The site on this bacterial MmcQ/YjbR family DNA-binding protein mixes aromatic and aliphatic side chains with acidic and basic ones, spread mostly over strands and loops. A binder must cover the nonpolar surface without burying the neighbouring polar groups unpaired.

Target sequence: MTPEAFRDLALSFPEAEAASHFDSADARVRNKIFASRIDQDIAVLKLTPEQQQMLCEAEPEIFEPVKNAWGAKGWTQFHSTRADNATATSALWMAWRNTAPKSLLKQHTQTEF

Starting nanobody (VHH): QVQLQESGGGLVQAGGSLRLSCTTSGFIDILSDMSWFRQAPGEEREFVGRISLLVDIPRYADSVKGRFTISRDNAKNTFYLQMNSLKTEDTAVYYCAAFDIEEVLEYWGQGTQVTVSS

The two are predicted to dock like this:
Amino acid sequence: MTPEAFRDLALSFPEAEAASHFDSADARVRNKIFASRIDQDIAVLKLTPEQQQMLCEAEPEIFEPVKNAWGAKGWTQFHSTRADNATATSALWMAWRNTAPKSLLKQHTQTEF
Amino acid sequence: QVQLQESGGGLVQAGGSLRLSCTTSGFIDILSDMSWFRQAPGEEREFVGRISLLVDIPRYADSVKGRFTISRDNAKNTFYLQMNSLKTEDTAVYYCAAFDIEEVLEYWGQGTQVTVSS
Repeated sequence: MTPEAFRDLALSFPEAEAASHFDSADARVRNKIFASRIDQDIAVLKLTPEQQQMLCEAEPEIFEPVKNAWGAKGWTQFHSTRADNATATSALWMAWRNTAPKSLLKQHTQTEF
Repeated sequence: QVQLQESGGGLVQAGGSLRLSCTTSGFIDILSDMSWFRQAPGEEREFVGRISLLVDIPRYADSVKGRFTISRDNAKNTFYLQMNSLKTEDTAVYYCAAFDIEEVLEYWGQGTQVTVSS
């Protein structure tokens, strides 16, 4: 998918808001980052280590851990140009759910994506 | 806490080259980003370039693309700005900066002067 389509998809989630810091493009929920576009075709997602392992094993061309200590905490590179909409939606939903407060999670317990 | 110290500034003729260094110390594991900024007298601080520590990919301001290169040496906790084909408009104080992943924490060096003479 295109970088623009990925950004639009990330911002379509409940209470998702765009933010930028210098030259980065972040998607936040309640002011916490769940996705950030680092380059034209690379974003980072706030995943758990378990989710990261599962996705990196299933789709190693699309998902890989970030290179520094944040990788061990589950932060994961997402190669958006190699992914379809369904793959991106599933991964972004995981990231959003990892980040949104419990009260907001309860409002959105049924998967719409 | 993170400390940053720039070095390598000085006087250089237009068309010349200079390499700046930024040495990091402290709790550097919390960092996600290392950046260069510059400020000319009477102007606002301007973004020059950054390297993401998450993906190890540099990005540059349009004004320096093709002339400046960011690199790093993790063993020395140092990142570099290689400046080639320098112009008089590159004259400024150059700052290294570092940020955490949420961009709540920011750390700045004291700056190093770069002067490009014609």

All structures and outcomes here are computational predictions, and real binding may differ. Numbering is sequential along each chain and follows no antibody scheme. Each candidate carries swaps in the binder and is compared with the template, the best design so far.

The first candidate swaps I to M at position 30 and V to H at position 55, and predicted binding is weaker. In CDR1, I30 only grazes target W70, while V55 in CDR2 rests against target I38 and Q77. The new complex cannot be modelled reliably, so the cause remains open.

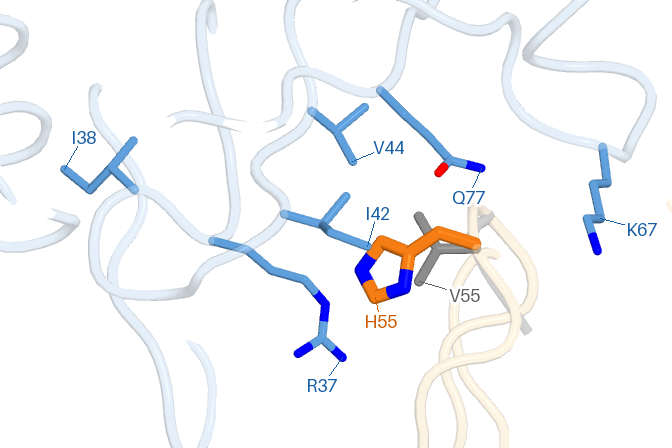
V to H at position 55, with the old side chain gray, the new one orange and target residues, including I38 and Q77, blue. Each close-up shows one of several predicted models, with close polar atoms joined by dashes; the text counts only contacts that most of the models share.

Swapping V to T at position 55 is expected to hurt. Threonine keeps the contact with target Q77 but loses I38, and binder E102 loses its hydrogen bond to the backbone of target I33. Because threonine resembles valine with a hydroxyl replacing a methyl, the result suggests that this spot prefers nonpolar surface.

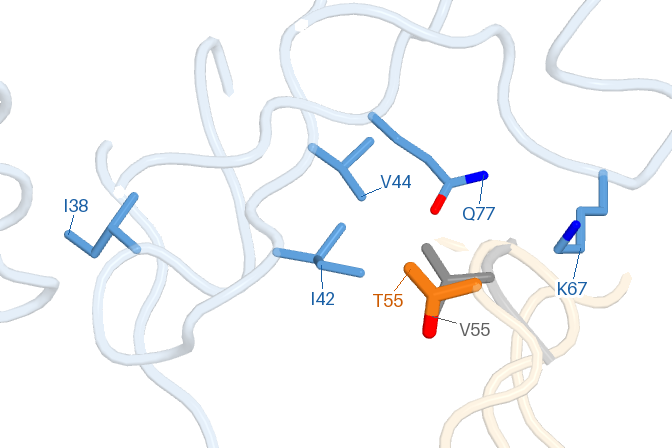
V to T at position 55, with target I38, V44 and Q77.

With S to L at position 52, the modelled interface deteriorates sharply. This CDR2 serine lies just within reach of target I38, and no dependable binding geometry emerges for leucine. There may be too little room for a larger side chain.

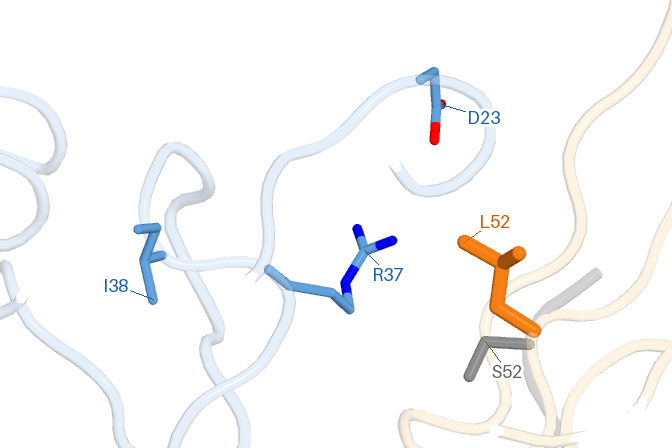
S to L at position 52, with target D23, R37 and I38.

A swap of D to Y at position 56 is predicted to diminish binding. Both side chains lie against target K67, but tyrosine removes a negative charge from CDR2 that plausibly complements the lysine. New contacts appear elsewhere, while the hydrogen bond from binder E102 to target I33 disappears.

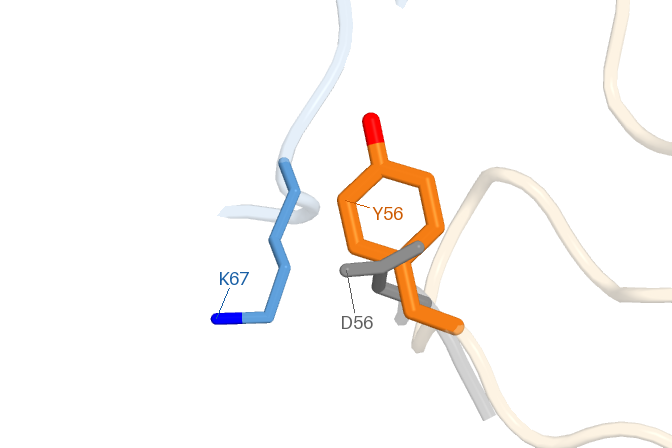
D to Y at position 56, with target K67.

For L to I at position 53 with E to Q at position 102, the predicted effect is negative. Residue 53 remains marginal, near target N68. In CDR3, Q102 keeps the hydrogen bond to the backbone of target I33 and touches K32, but loses the bond from its own backbone to target R28. Binder L31 also loses its bond to target N68. Either swap could be responsible.

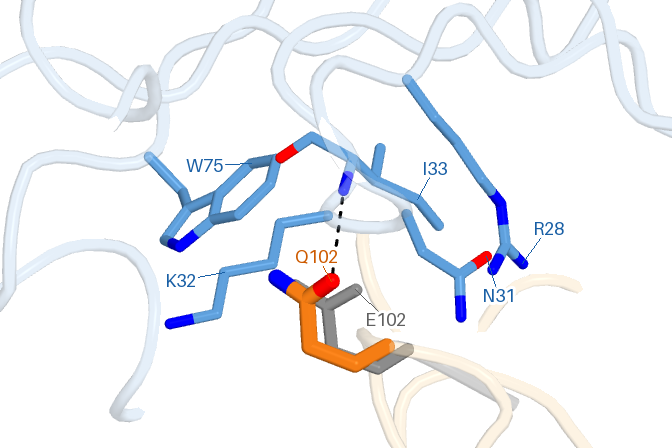
E to Q at position 102, with target R28, K32 and I33.

Changing I to M at position 101 leaves predicted binding about the same, and the template is retained. Both residues sit against target W70 and W75, whose broad rings appear to accept either a branched or a flexible hydrophobic partner from CDR3.

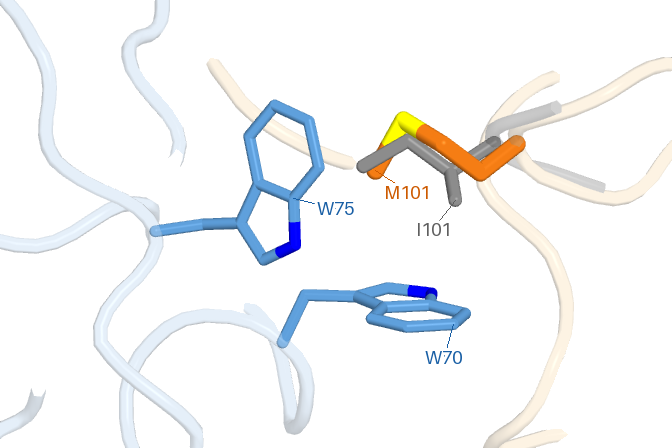
I to M at position 101, with target W70 and W75.

Combining V to E at position 55 with R to Y at position 59 is expected to hurt. In the template, R59 forms a salt bridge with target D23 and hydrogen bonds to the backbone of target D23 and I38. Tyrosine cannot supply that charge, and glutamate replaces a nonpolar neighbour of I38. Both are plausible costs, although the candidate's placement is too uncertain to tell.

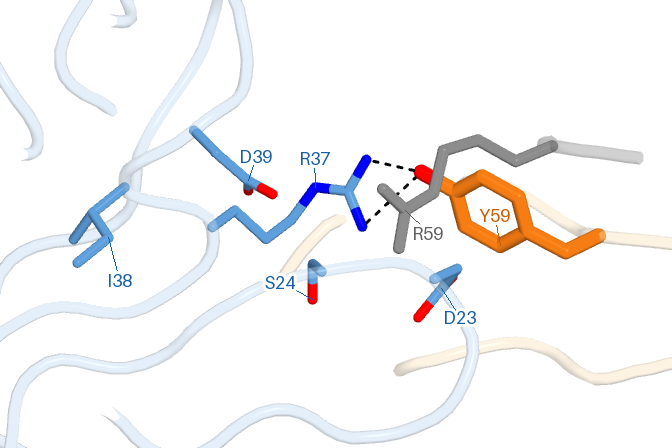
R to Y at position 59, with target D23, R37 and I38.

With D to E at position 33, predicted binding is much stronger, and this candidate becomes the template. The CDR1 aspartate has no consistent target contact, whereas glutamate, one methylene longer, hydrogen bonds to target H21 and S24 and lies against F22. The binder shifts, bringing its S35 onto target F22 and its R50 onto target I38, while giving up hydrogen bonds to target N68 and I33. As the charge is unchanged, added reach is the likely cause.

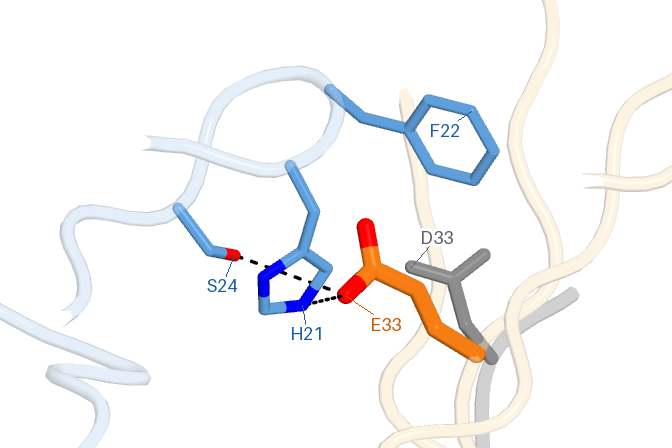
D to E at position 33, with target H21, F22 and S24.

Swapping L to G at position 31 and L to I at position 54 has a negative predicted effect. Residue 31 still skims target W70. Residue 54 still meets target V44, V66 and W70 and keeps its backbone hydrogen bond with K67. The contacts do not explain the loss, though glycine's flexibility or isoleucine's branching might contribute.

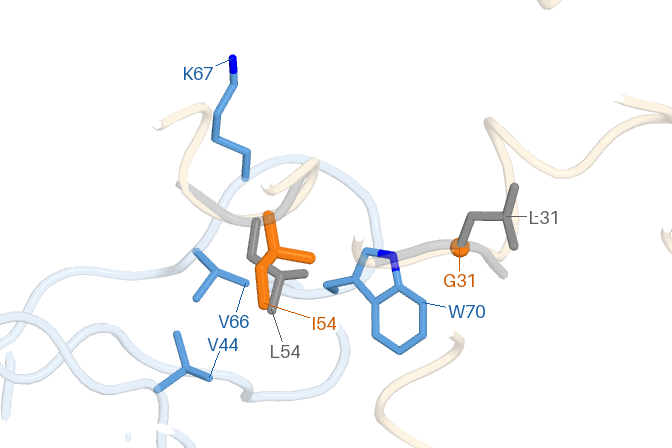
L to I at position 54 and L to G at position 31, with target V44, V66 and W70.

Together, S to Y at position 52 and V to I at position 104 are predicted to diminish binding greatly. Y52 leans on target I38, and I104 adds target R28 and N31 to its contacts with K32 and I33. However, binder S35 leaves target F22, framework F47 leaves target D23, and binder R50 loses its hydrogen bond to target I38. The added bulk may gain local contact by displacing other parts of the interface.

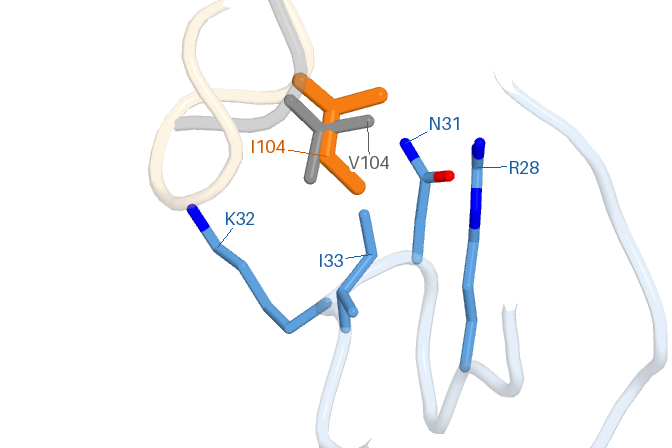
V to I at position 104, with target R28, N31, K32 and I33.

With L to M at position 54 and L to R at position 105, the modelled interface improves, and both swaps enter the template. M54 keeps target V44, V66 and W70 and also reaches W75, although the backbone bond to K67 is lost. Binder S52 and I57 settle against target I38, while binder E33 loses its bond to target H21. Residue 105 makes no lasting contact in either form. Methionine's flexible chain may suit this hydrophobic patch, but the pair does not isolate its effect.

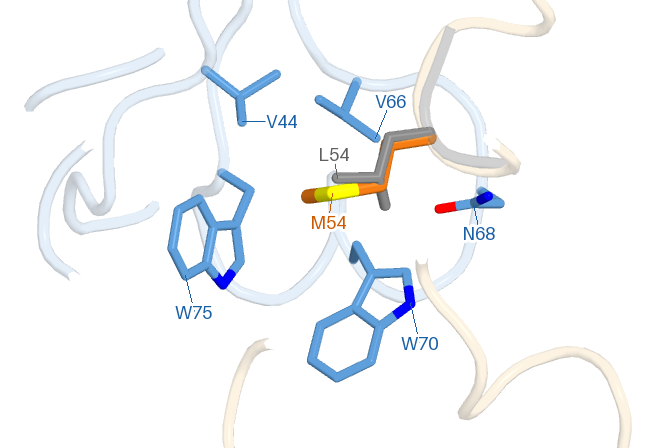
L to M at position 54, with target V44, V66, W70 and W75.

The predicted effect of I to L at position 57 is neutral, so the template stands. Leucine preserves the CDR2 contact with target I38 and adds D39, and binder E103 gains a salt bridge with target K32. These additions bring no evident benefit.

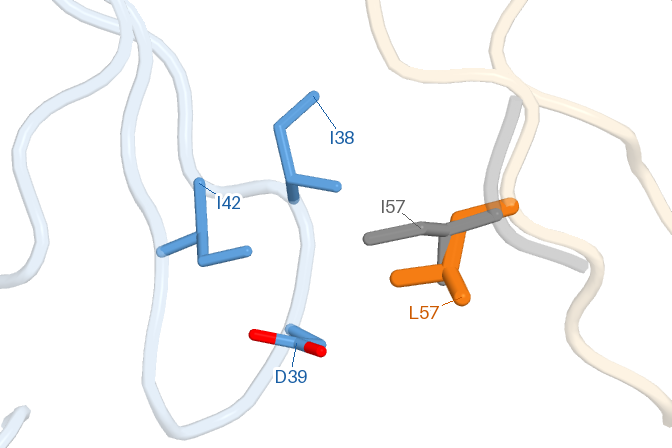
I to L at position 57, with target I38, D39 and I42.

Pairing V to F at position 55 with F to S at position 99 makes predicted binding much weaker. The template's F99, in CDR3, covers target H21, F22 and I33, which serine is probably too small to do. A ring at position 55 may also crowd target I38 and Q77. Without a trustworthy model of the complex, both ideas remain tentative.

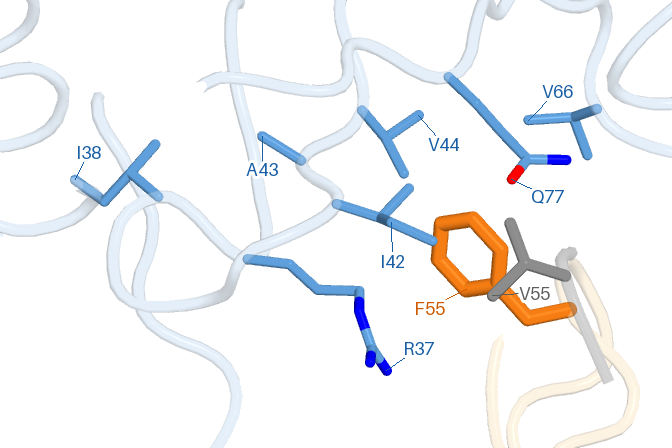
V to F at position 55, with target I38, V44 and Q77.

A candidate with E to P at position 33 and R to E at position 59 is expected to hurt binding severely. Proline touches target H21 but gives up glutamate's contacts with F22 and S24. E59 pairs with target R37, abandoning D23 and the backbone of I38. Repulsion from target D23 and the lost hydrogen bonds could both contribute.

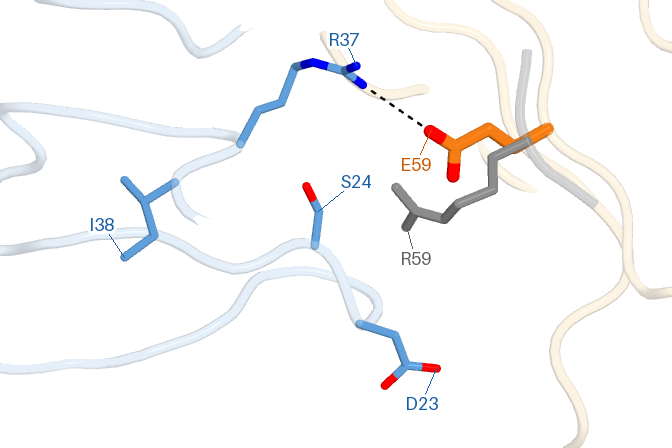
R to E at position 59, with target D23, R37 and I38.

After swaps of I to F at position 30 and M to Y at position 54, the modelled interface deteriorates markedly. The F30 backbone bonds to target W70 as that of binder L31 lets go. Y54 gains target I38 and N68 but loses W75, and binder S52 and I57 come away from target I38. The rigid ring may fit this patch poorly, though its effect is not isolated.

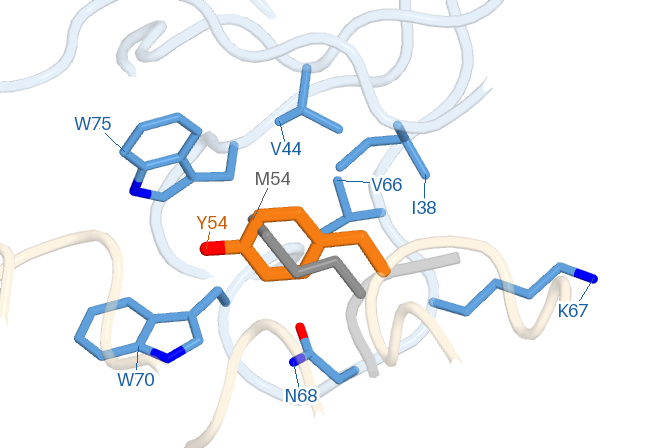
M to Y at position 54, with target I38, V44, W70 and W75.

Swapping M to K at position 54 has a strongly negative predicted effect. Lysine still meets target V44, V66 and W70 and restores the backbone bond with K67, but misses W75. Binder S52 and I57 again lose target I38. Since both side chains are long and flexible, the likely penalty is placing a charge in nonpolar surroundings.

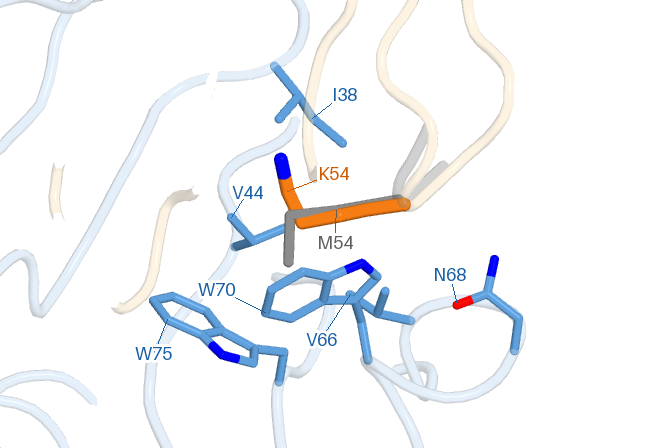
M to K at position 54, with target V44, V66, W70 and W75.

With M to L at position 54 and D to N at position 100, predicted binding is essentially unchanged, and the template is kept. Leucine loses target W75 but holds V44, V66 and W70, while residue 100 only brushes W70 either way. Unless asparagine compensates, methionine seems to offer little over leucine, which cautions against crediting it alone for the earlier gain.

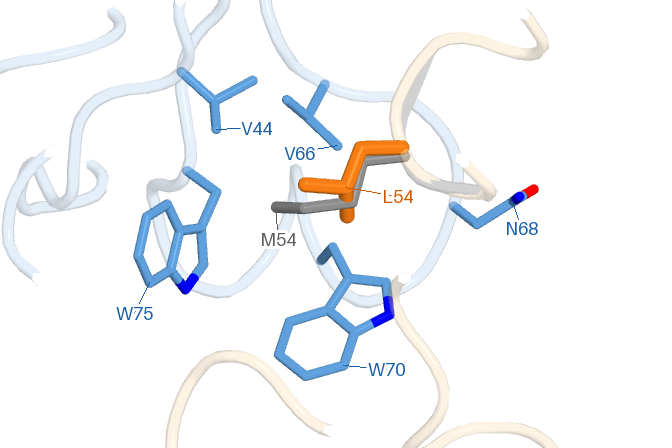
M to L at position 54, with target V44, V66, W70 and W75.

Changing A to T at position 98 and E to Y at position 106 is predicted to diminish binding. Residue 98 stays at the fringe of target F22. Y106 keeps contact with that ring and adds target H21 and a hydrogen bond to the backbone of S20. Meanwhile, hydrogen bonds from binder E33 to target S24 and from binder L31 to target W70 vanish, which may outweigh the gains.

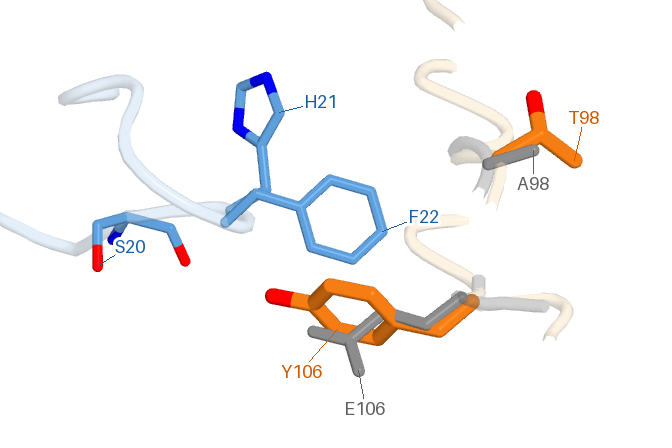
E to Y at position 106 and A to T at position 98, with target S20, H21 and F22.

The best design overall carries D to E at position 33, L to M at position 54 and L to R at position 105. Its interface is modelled with confidence, and its predicted binding is much stronger than that of the starting nanobody.

Final sequence: QVQLQESGGGLVQAGGSLRLSCTTSGFIDILSEMSWFRQAPGEEREFVGRISLMVDIPRYADSVKGRFTISRDNAKNTFYLQMNSLKTEDTAVYYCAAFDIEEVREYWGQGTQVTVSS

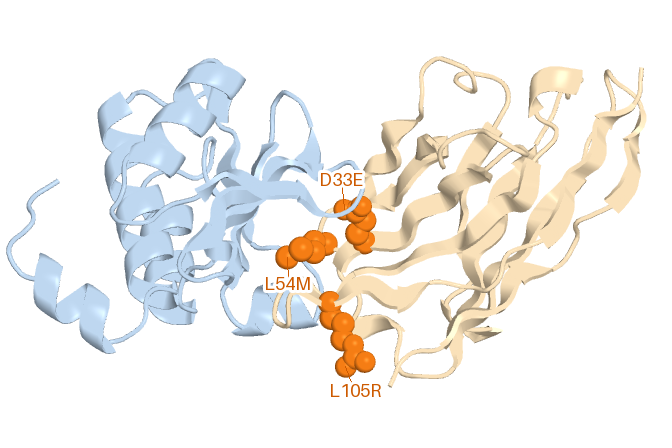
The whole final complex, with the target pale blue, the binder pale orange and side chains that differ from the start as orange spheres.

For this target, the predictions favor a binder that covers the nonpolar patches and reaches the polar groups beside them. Target F22 is surrounded by binder E33, S35, F37, F99, E106 and W108. The clearest preference is for glutamate at position 33, long enough to touch that ring and hydrogen bond to target S24. Target V44, V66, W70 and W75 suit uncharged, nonaromatic hydrophobic partners: methionine or leucine at position 54, and isoleucine or methionine at 101. Around target I38, the favored residues are a small serine at 52, valine at 55, and isoleucine or leucine at 57. Binder R59 and E102 supply complementary charges to target D23 and K46, although neither is tested alone.

The predictions disfavor lysine at position 54, bulk at 52, added polarity at 55 and tyrosine in place of aspartate at 56. Paired swaps also argue, less firmly, against aromatic rings at 54 or 55 and against removing the ring at 99. Extra contacts from a larger side chain are not expected to help when they come at the expense of the surrounding interface.